The surface this binder covered was mostly helical: a patch of leucine, isoleucine and valine side chains, edged by polar and acidic residues and a few stretches of loop. It belonged to a transposon-transfer assisting family protein from Flavonifractor plautii, and the sequence used may be just one domain of it.

Target: MFTVEEQTIINLYRQASSSMTRSELLAELTGALSVIDDLQLRGAVHHIITKLQAMDDQSFFSLRLEDALAPGLEA

Starting binder: SIFDDAEALIAKMKKAKDEGNDDKKTVKELYKDFQEFIRKKKEFEKNNKQSEEERATLKYLVEVVLALITLLALRNQALQAALAAAGIGGANN

Backbone model:
């Protein structure tokens, strides 16, 4: 299960690519580690990668990831 | 160009990050700019054959944009959570 912080990260990274699959998101986040300097953000991304690796594709497609960022910004 | 657009957006986001300017209004504007940049990037990739060098450069610039918007968004969420915990800005009571 992903925290609100983790869901925010996933939703942002999914917007940037044509990727909707677990494998494509894993590749995107793995590449992101080479660019991220912030230690806390790197740790969060690594934790997301571990969770994605531990689930199958069916579980990933069934996920409901709430976009807390957009509603929070509009309020 | 898409490359110029990326560099301009990176500069704007870095300025916000460096100034500690992660309030809701600032993040909303940068998020809108981010969404428009992604739309343009996808259109560019659809309409243009890219050299290996161009693909690598655009990929790097996109990763920098993603890291910056993510950091700013998470700082804003942390600020909103801290305000709620202190009883400011949206308490039930």
């Amino acid at each position: 299960m992903f925290t609100v912080e983790e869901q925010t990260i996933i939703n942002l990274y999914r917007q940037a690519s044509s990727s909707m699959t677990r494998s494509e998101l894993l590749a995107e986040l793995t590449g992101a580690l080479s660019v991220i300097d912030d230690l806390q953000l790197r740790g969060a991304v690594h934790h997301i990668i571990t969770k994605l690796q531990a689930m199958d594709d069916q579980s990933f497609f069934s996920l409901r990831l709430e976009d807390a960022l957009a509603p929070g910004l509009e309020a | 160009s898409i490359f110029d657009d990326a560099e301009a957006l990176i500069a704007k986001m870095k300025k916000a990050k460096d100034e500690g300017n992660d309030d809701k209004k600032t993040v909303k504007e940068l998020y809108k700019d981010f969404q428009e940049f992604i739309r343009k990037k996808k259109e560019f990739e659809k309409n243009n054959k890219q050299s290996e060098e161009e693909r690598a450069t655009l990929k790097y610039l996109v990763e920098v944009v993603l890291a910056l918007i993510t950091l700013l968004a998470l700082r804003n969420q942390a600020l909103q959570a801290a305000l709620a915990a202190a009883g400011i800005g949206g308490a039930n009571n």

Every structure here, and every gain, loss or tie, was a computational estimate, with nothing measured.

The 93-residue minibinder met the target with its second and third helices. Helix 2 ran from the target's C-terminal tail past L12, Q15 and A16, while helix 3 crossed target A32, V35, L41, I9 and T8. Each step mutated the incumbent, meaning the best design so far, and was compared with it. All mutations below are in the binder.

Step 1 was Y31N/E63L, predicted to bind far worse than the incumbent. No reliable complex emerged, so only the old contacts offered clues. In helix 2, Y31 had rested on target L12, L69 and L73 and hydrogen-bonded to Q15, and asparagine is too small and polar to replace that ring. In helix 3, E63L removed a charge close to target E28, which seemed less likely to hurt, though neither mutation was tested alone.

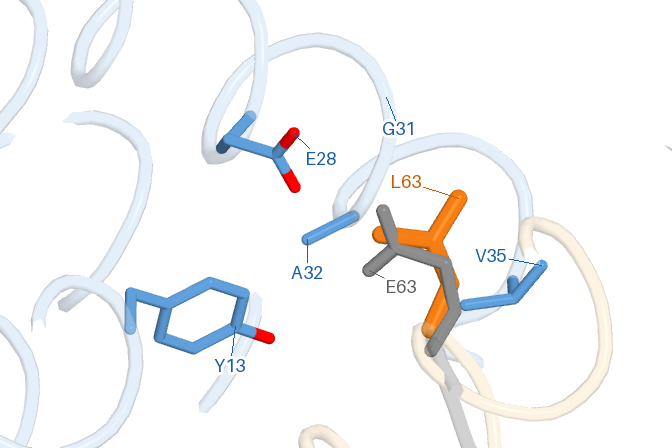
E63L near target E28, A32 and V35, with the old side chain gray, the new one orange and the target's residues blue. The close-ups each come from a single predicted structure, whose polar contacts are dashed; the description keeps to bonds found in a majority of the models.

Step 2 tried E63R/T70S, and its predicted affinity exceeded the incumbent's. Binder E63 had touched target A32 with its negative charge near E28. Arginine removed that repulsion and lay along target G31, A32 and V35. Further down helix 3, the smaller S70 kept target L41 but gave up I9 and L12. Nearby, binder F34 gained target L12, A67 gained I36 and L71 gained L41, while L74 lost T8 and I9. Charge reversal was the appealing explanation, but serine may also have let the helices settle differently. Both mutations were carried forward.

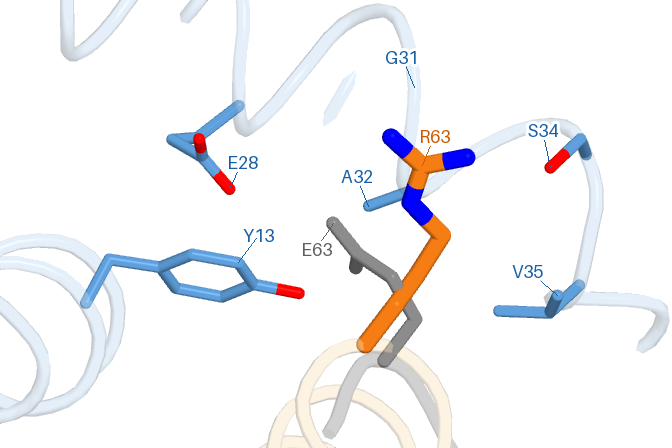
E63R beside target E28, G31, A32 and V35.

Step 3 gave the A78Q/A86S variant, which was expected to bind about as strongly as the incumbent. Neither helix 3 position made a lasting contact with the target before or after, so the new polar groups apparently had little to work with. The incumbent stayed.

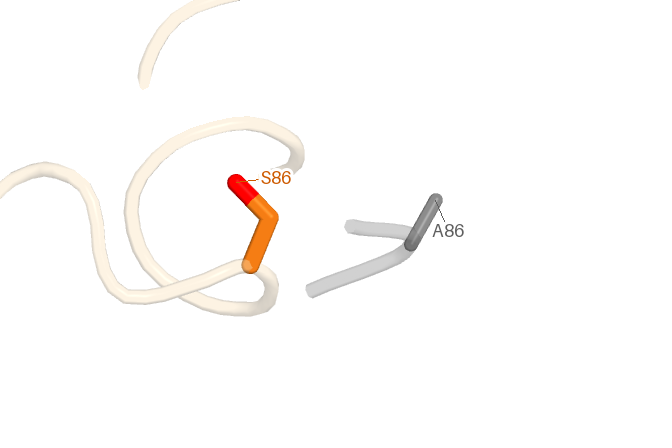
A86S, with the old binder laid onto the new pose and no target residue close enough to draw.

In step 4, Q77L/A86S left the binder roughly on par with the incumbent in modelled binding. In helix 3, Q77 had touched target E5 and T8 and hydrogen-bonded to T8. Leucine gave up the bond but kept both neighbors and added target V4, plausibly an even trade of polar for nonpolar contact. Binder S86 again had no partner, and neither mutation was kept.

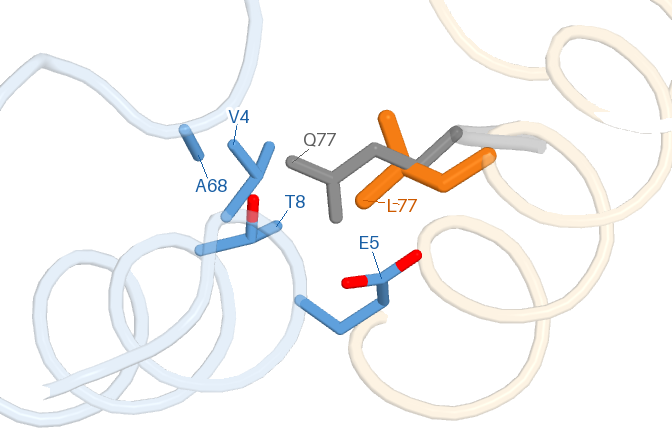
Q77L next to target V4, E5 and T8.

For the binder carrying K41Y/Y60F/R63K/R75F in step 5, predicted association was heavily disfavored relative to the incumbent. The complex could not be placed with confidence. Binder K41 had hydrogen-bonded to the backbone of target A16, Y60 and R63 had both leaned on target V35, and R75 had formed a salt bridge with target D38. Y60F and R63K were conservative, so I would suspect the two swaps of a charged residue for a ring, without being able to single one out.

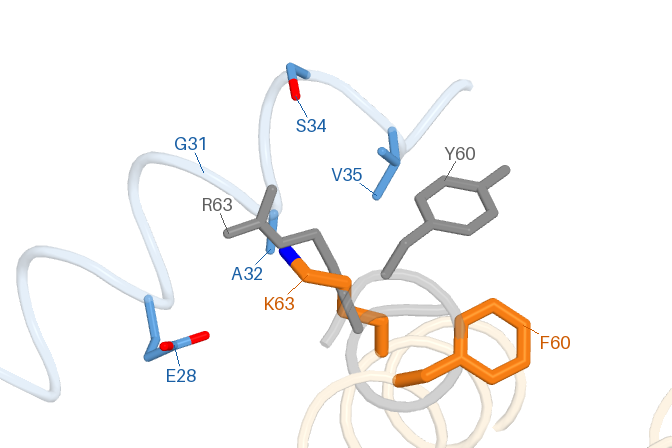
R63K and Y60F near target E28, G31, A32 and V35.

With K24E/Q80Y in step 6, the binder was predicted to hold the target much as before. In helix 2, K24 had touched target G72, and glutamate lost that contact. In helix 3, the previously idle position 80 now put a ring against target V4, E5 and A68. The pose shifted too, with binder Y31 hydrogen-bonding to target D67 and L79 reaching target L69. The gains may have offset the loss, and the incumbent remained.

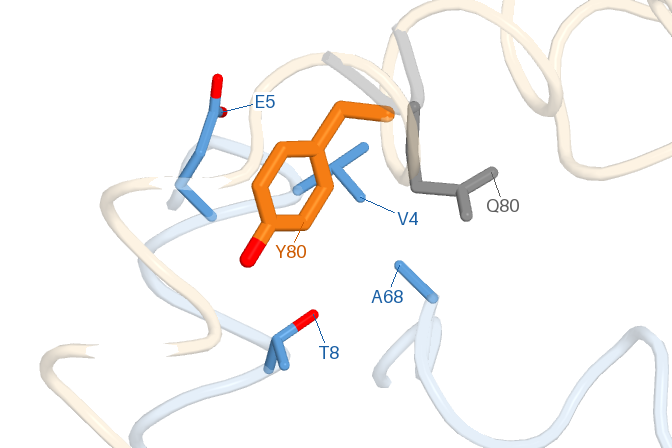
Q80Y by target V4, E5 and A68, with the old binder laid onto the new pose.

Step 7 was K42R/A67S, computed to bind about equally well versus the incumbent. In helix 2, K42 had hydrogen-bonded to the backbone of target Q15 and touched S17, while arginine bonded to the backbone of both. Either long, positive side chain can donate to exposed carbonyls, which probably made them interchangeable. In helix 3, serine touched target I36 just as alanine had. Neither was adopted.

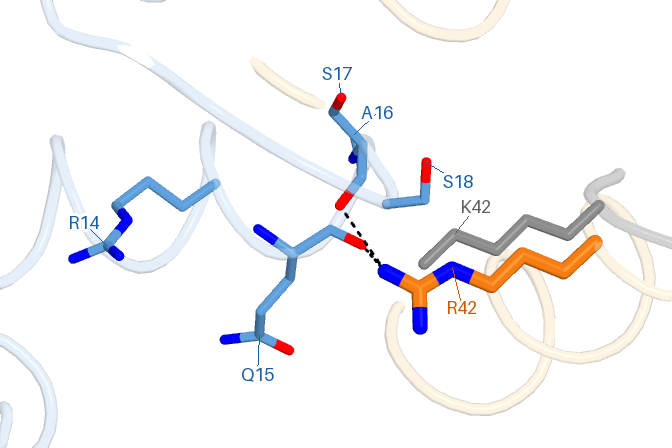
K42R alongside target Q15, A16 and S17.

Step 8 combined E19A/D22F/A73M/A78Q, and the computed affinity surpassed that of the incumbent. Binder positions 19, in helix 1, and 22, in the following loop, had no stable target contact in either form. In helix 3, A73 had only grazed target T8 and L12, whereas methionine's longer, flexible side chain settled against both. Binder Q78 now hydrogen-bonded to target Q40.

Since A78Q had made no contact and no clear difference in step 3, it may have needed its new companions. Better filling at position 73 was a plausible contributor, and removing two acidic residues might also have suited this acidic target. None was isolated, and all four went into the new incumbent.

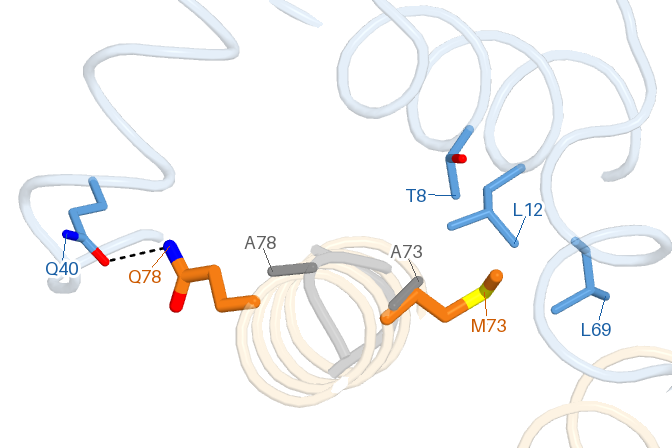
A73M and A78Q with target T8, L12 and Q40.

The K42E/L74A variant of step 9 was predicted to bind less strongly. Glutamate could not donate lysine's hydrogen bond to the backbone of target Q15 and merely brushed that region. In helix 3, L74 had spanned target E5, Q40 and L41, but alanine reached only E5. Binder R75 also lost its bond to target Q40, and Q77 lost E5 and T8, suggesting that this stretch of helix had loosened. A new bond from binder K24 to the backbone of target G72 apparently did not compensate, and the variant was dropped.

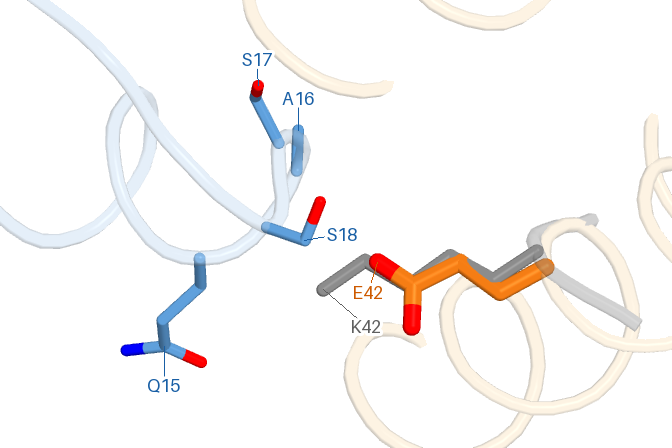
K42E near target Q15, A16, S17 and S18.

In step 10, K28R/K59L/L71F/M73H made the binder far inferior to the incumbent in predicted binding. The pose moved. Binder R28 found the backbone of target A75 and L59 found V35, where the lysines had contributed little. However, F71 lost leucine's contacts with target D38 and L41, and H73 lost methionine's with T8 and L12. Binder K24, F34 and L66 shed contacts as well. Rigid rings may have fitted poorly where aliphatic side chains had served, and the incumbent stood.

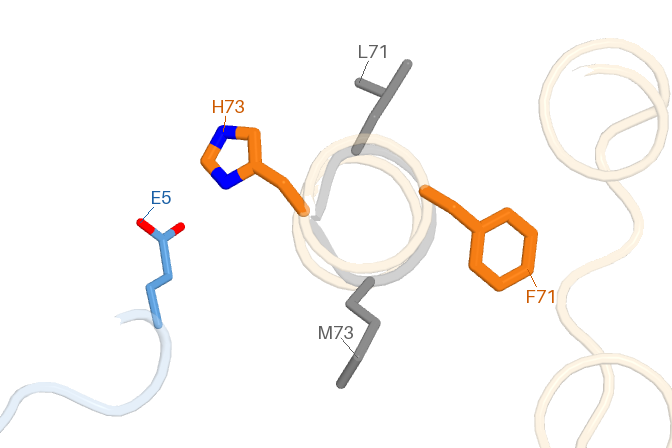
M73H and L71F with target E5, the old binder laid onto the new pose.

For K28I/F34W/Q35E/R75Y in step 11, modelled association was about level with the incumbent's. In helix 2, I28 made firmer contact with target L73. Binder W34 kept target L12, added A16 and turned a contact with Q15 into a hydrogen bond, while position 35 still only skimmed Q15. In helix 3, Y75 replaced the salt bridge to target D38 with a hydrogen bond and lay against D38 and Q40. These substitutions seemed tolerated, or cancelled out, and none was retained.

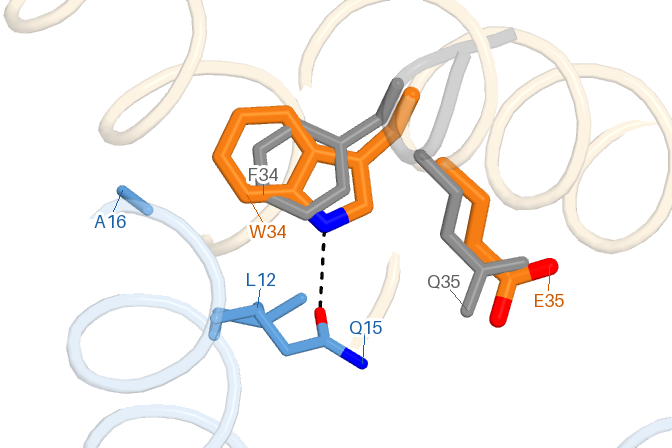
F34W and Q35E facing target L12, Q15 and A16.

With L66M/M73W in step 12, the binder was expected to grip the target less avidly. In helix 3, M66 touched the same target residues as leucine, L12, Y13 and A16. Binder W73 kept target T8 and L12 and added L69 and L73, but F34, on helix 2, lost L12 and Q15. The bulky indole may have crowded its neighbor off the surface, a reminder that one residue's extra contacts can cost another's. The pair was discarded.

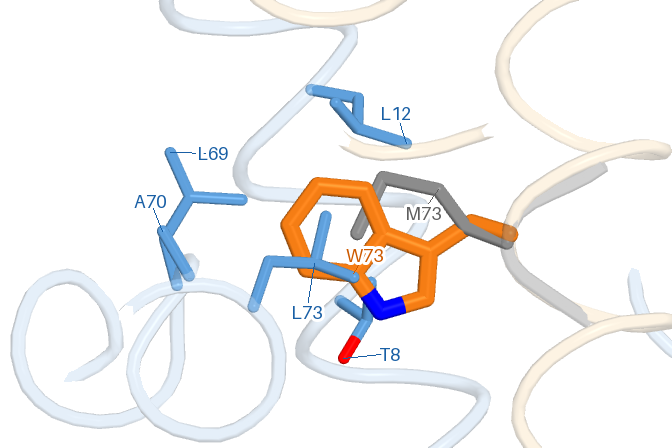
M73W among target T8, L12, L69 and L73.

Step 13 was K24V/Q77K, predicted to bind worse than the incumbent. Binder K24 had lain against target L73 and A75 and hydrogen-bonded to the A75 backbone, and the short valine made no lasting contact. Binder K77 likewise lost glutamine's hold on target E5 and T8, with no salt bridge to E5 appearing. Unlike leucine in step 4, it offered nothing in exchange. Either loss could have mattered, and neither mutation survived.

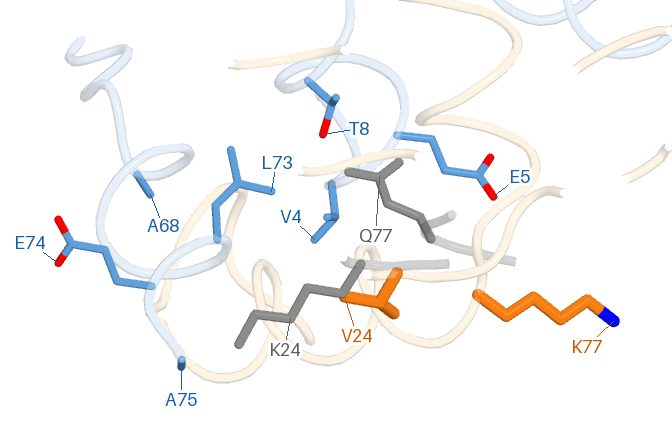
Q77K and K24V with target E5, T8, L73 and A75.

In step 14, the predicted affinity of K24E/K41A trailed the incumbent's. Both helix 2 lysines had donated hydrogen bonds to the target backbone, K24 at A75 and K41 at A16. Glutamate only grazed target G72, and alanine made no stable contact. Binder Q35 gained a bond to target Q15 and K42 reached A16, but F34 lost Q15. K24E had been tolerated in step 6, with a different partner and pose, so it could not simply take the blame. The incumbent was unchanged.

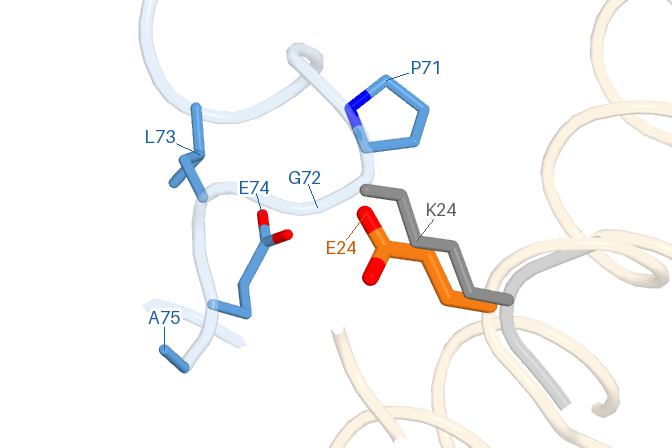
K24E near target G72, L73 and A75.

The A67Y/Q80S variant of step 15 was computed to bind about as strongly as the incumbent. In helix 3, tyrosine turned alanine's faint contacts with target V35, I36 and L41 into solid ones and hydrogen-bonded to D37. Binder L71 lost target L41, however, so the ring may just have taken over a neighbor's job. Binder S80 gave up only a glancing touch on target G72. Neither was carried forward.

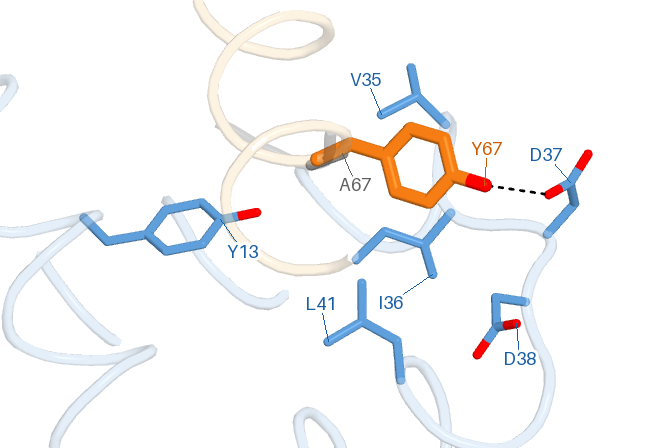
A67Y beside target V35, I36, D37 and L41.

In step 16, K42S/A67R/M73E/Q78V left the binder far below the incumbent in predicted binding. There was no trustworthy pose to inspect. The mutations shortened the binder's donor to the backbone of target Q15, removed its hydrogen-bonding partner for target Q40, and put charges where A67 and M73 had faced target I36 and L12. Burying charge against nonpolar side chains is costly, which was a likely part of the explanation.

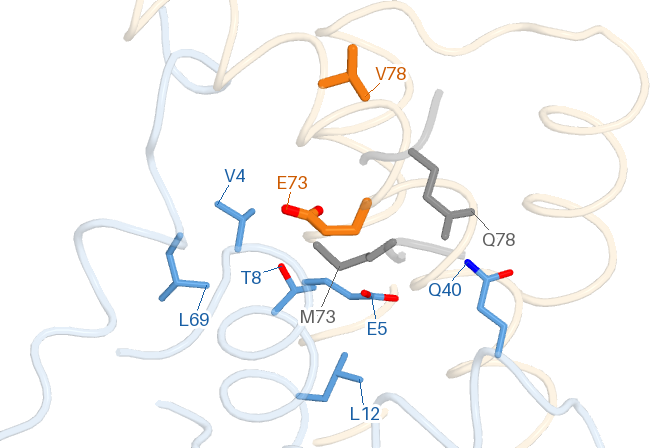
M73E and Q78V with target T8, L12 and Q40.

For the binder carrying K41I/K42E/L66E/M73K in step 17, computed association was strongly disfavored. Again the complex could not be modelled with confidence. Both lysines that had bonded to the backbone of target Q15 and A16 were gone, and binder positions 66 and 73, which had covered target L12, were now charged. Polar anchoring and hydrophobic contact were probably undermined together.

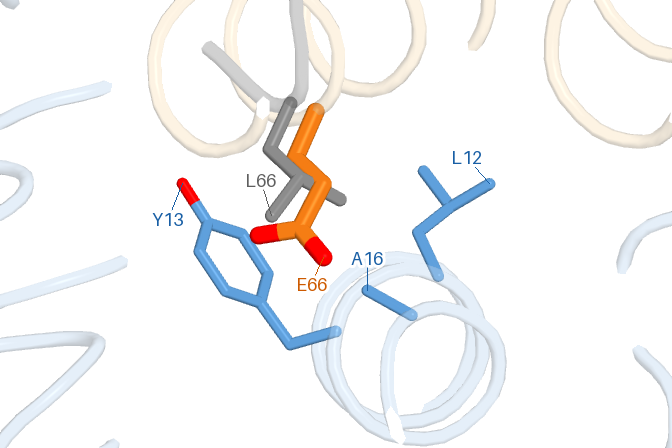
L66E by target L12, Y13 and A16, with the variant laid onto the earlier design's pose.

With K24L/F34T/I38Q/L66Y in step 18, the binder was predicted to bind far less avidly. Binder L24 lost the bond to the target's tail, and the small T34 hardly reached target L12. Binder Q38 traded isoleucine's contact with target A16 for a bond to the L12 backbone, and Y66 also lost A16. Binder Y31 lost target L12 and its bond to Q15, and K41 lost its bond to A16. Helix 2 seemed to have lost much of its seating, which a new contact between binder Y60 and target V35 did not repair.

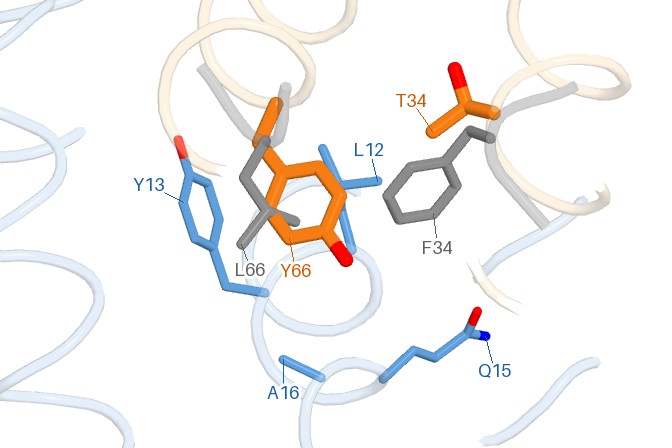
L66Y and F34T around target L12, Y13, Q15 and A16.

The best design overall was therefore the one from step 8, carrying E19A/D22F/E63R/T70S/A73M/A78Q. It was predicted to bind far better than the starting binder, with a confidently modelled interface.

Final binder: SIFDDAEALIAKMKKAKDAGNFDKKTVKELYKDFQEFIRKKKEFEKNNKQSEEERATLKYLVRVVLALISLLMLRNQQLQAALAAAGIGGANN

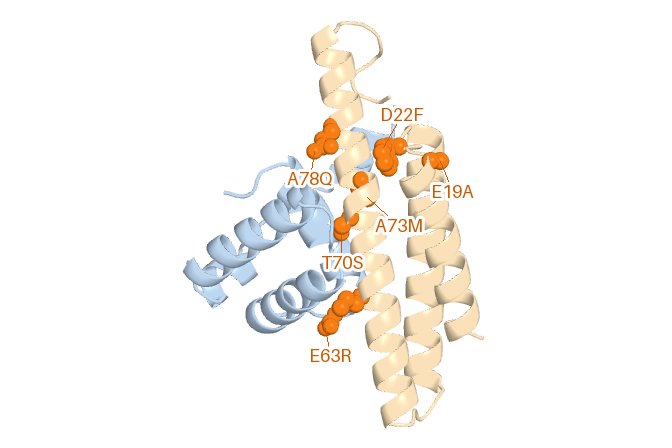
The final complex, with the target pale blue, the binder pale orange and the side chains that differ from the start as orange spheres.

Although every step changed several residues at once, the predictions favored a consistent picture. At its center was nonpolar cover for target L12 and A16, supplied by binder Y31, F34, I38, L66, I69 and M73. Aromatic rings suited binder positions 31 and 34, while 73 did best with methionine. Binder L71 and L74, with the small S70, covered a neighboring patch around target L41.

Around the rim, the predictions favored long hydrogen-bond donors: lysine at binder 24 and 41, and lysine or arginine at 42, all reaching the target backbone. They also favored designs with arginine at binder 63, near target E28, arginine or tyrosine at 75 for target D38, and glutamine at 78 for target Q40. Binder 77 accepted glutamine or leucine against target T8, and 67 took alanine, serine or tyrosine. What they argued against was charge at binder 66 or 73, a ring at 73, shrinking 31, 34 or 74, and stripping the rim of its donors without supplying another contact.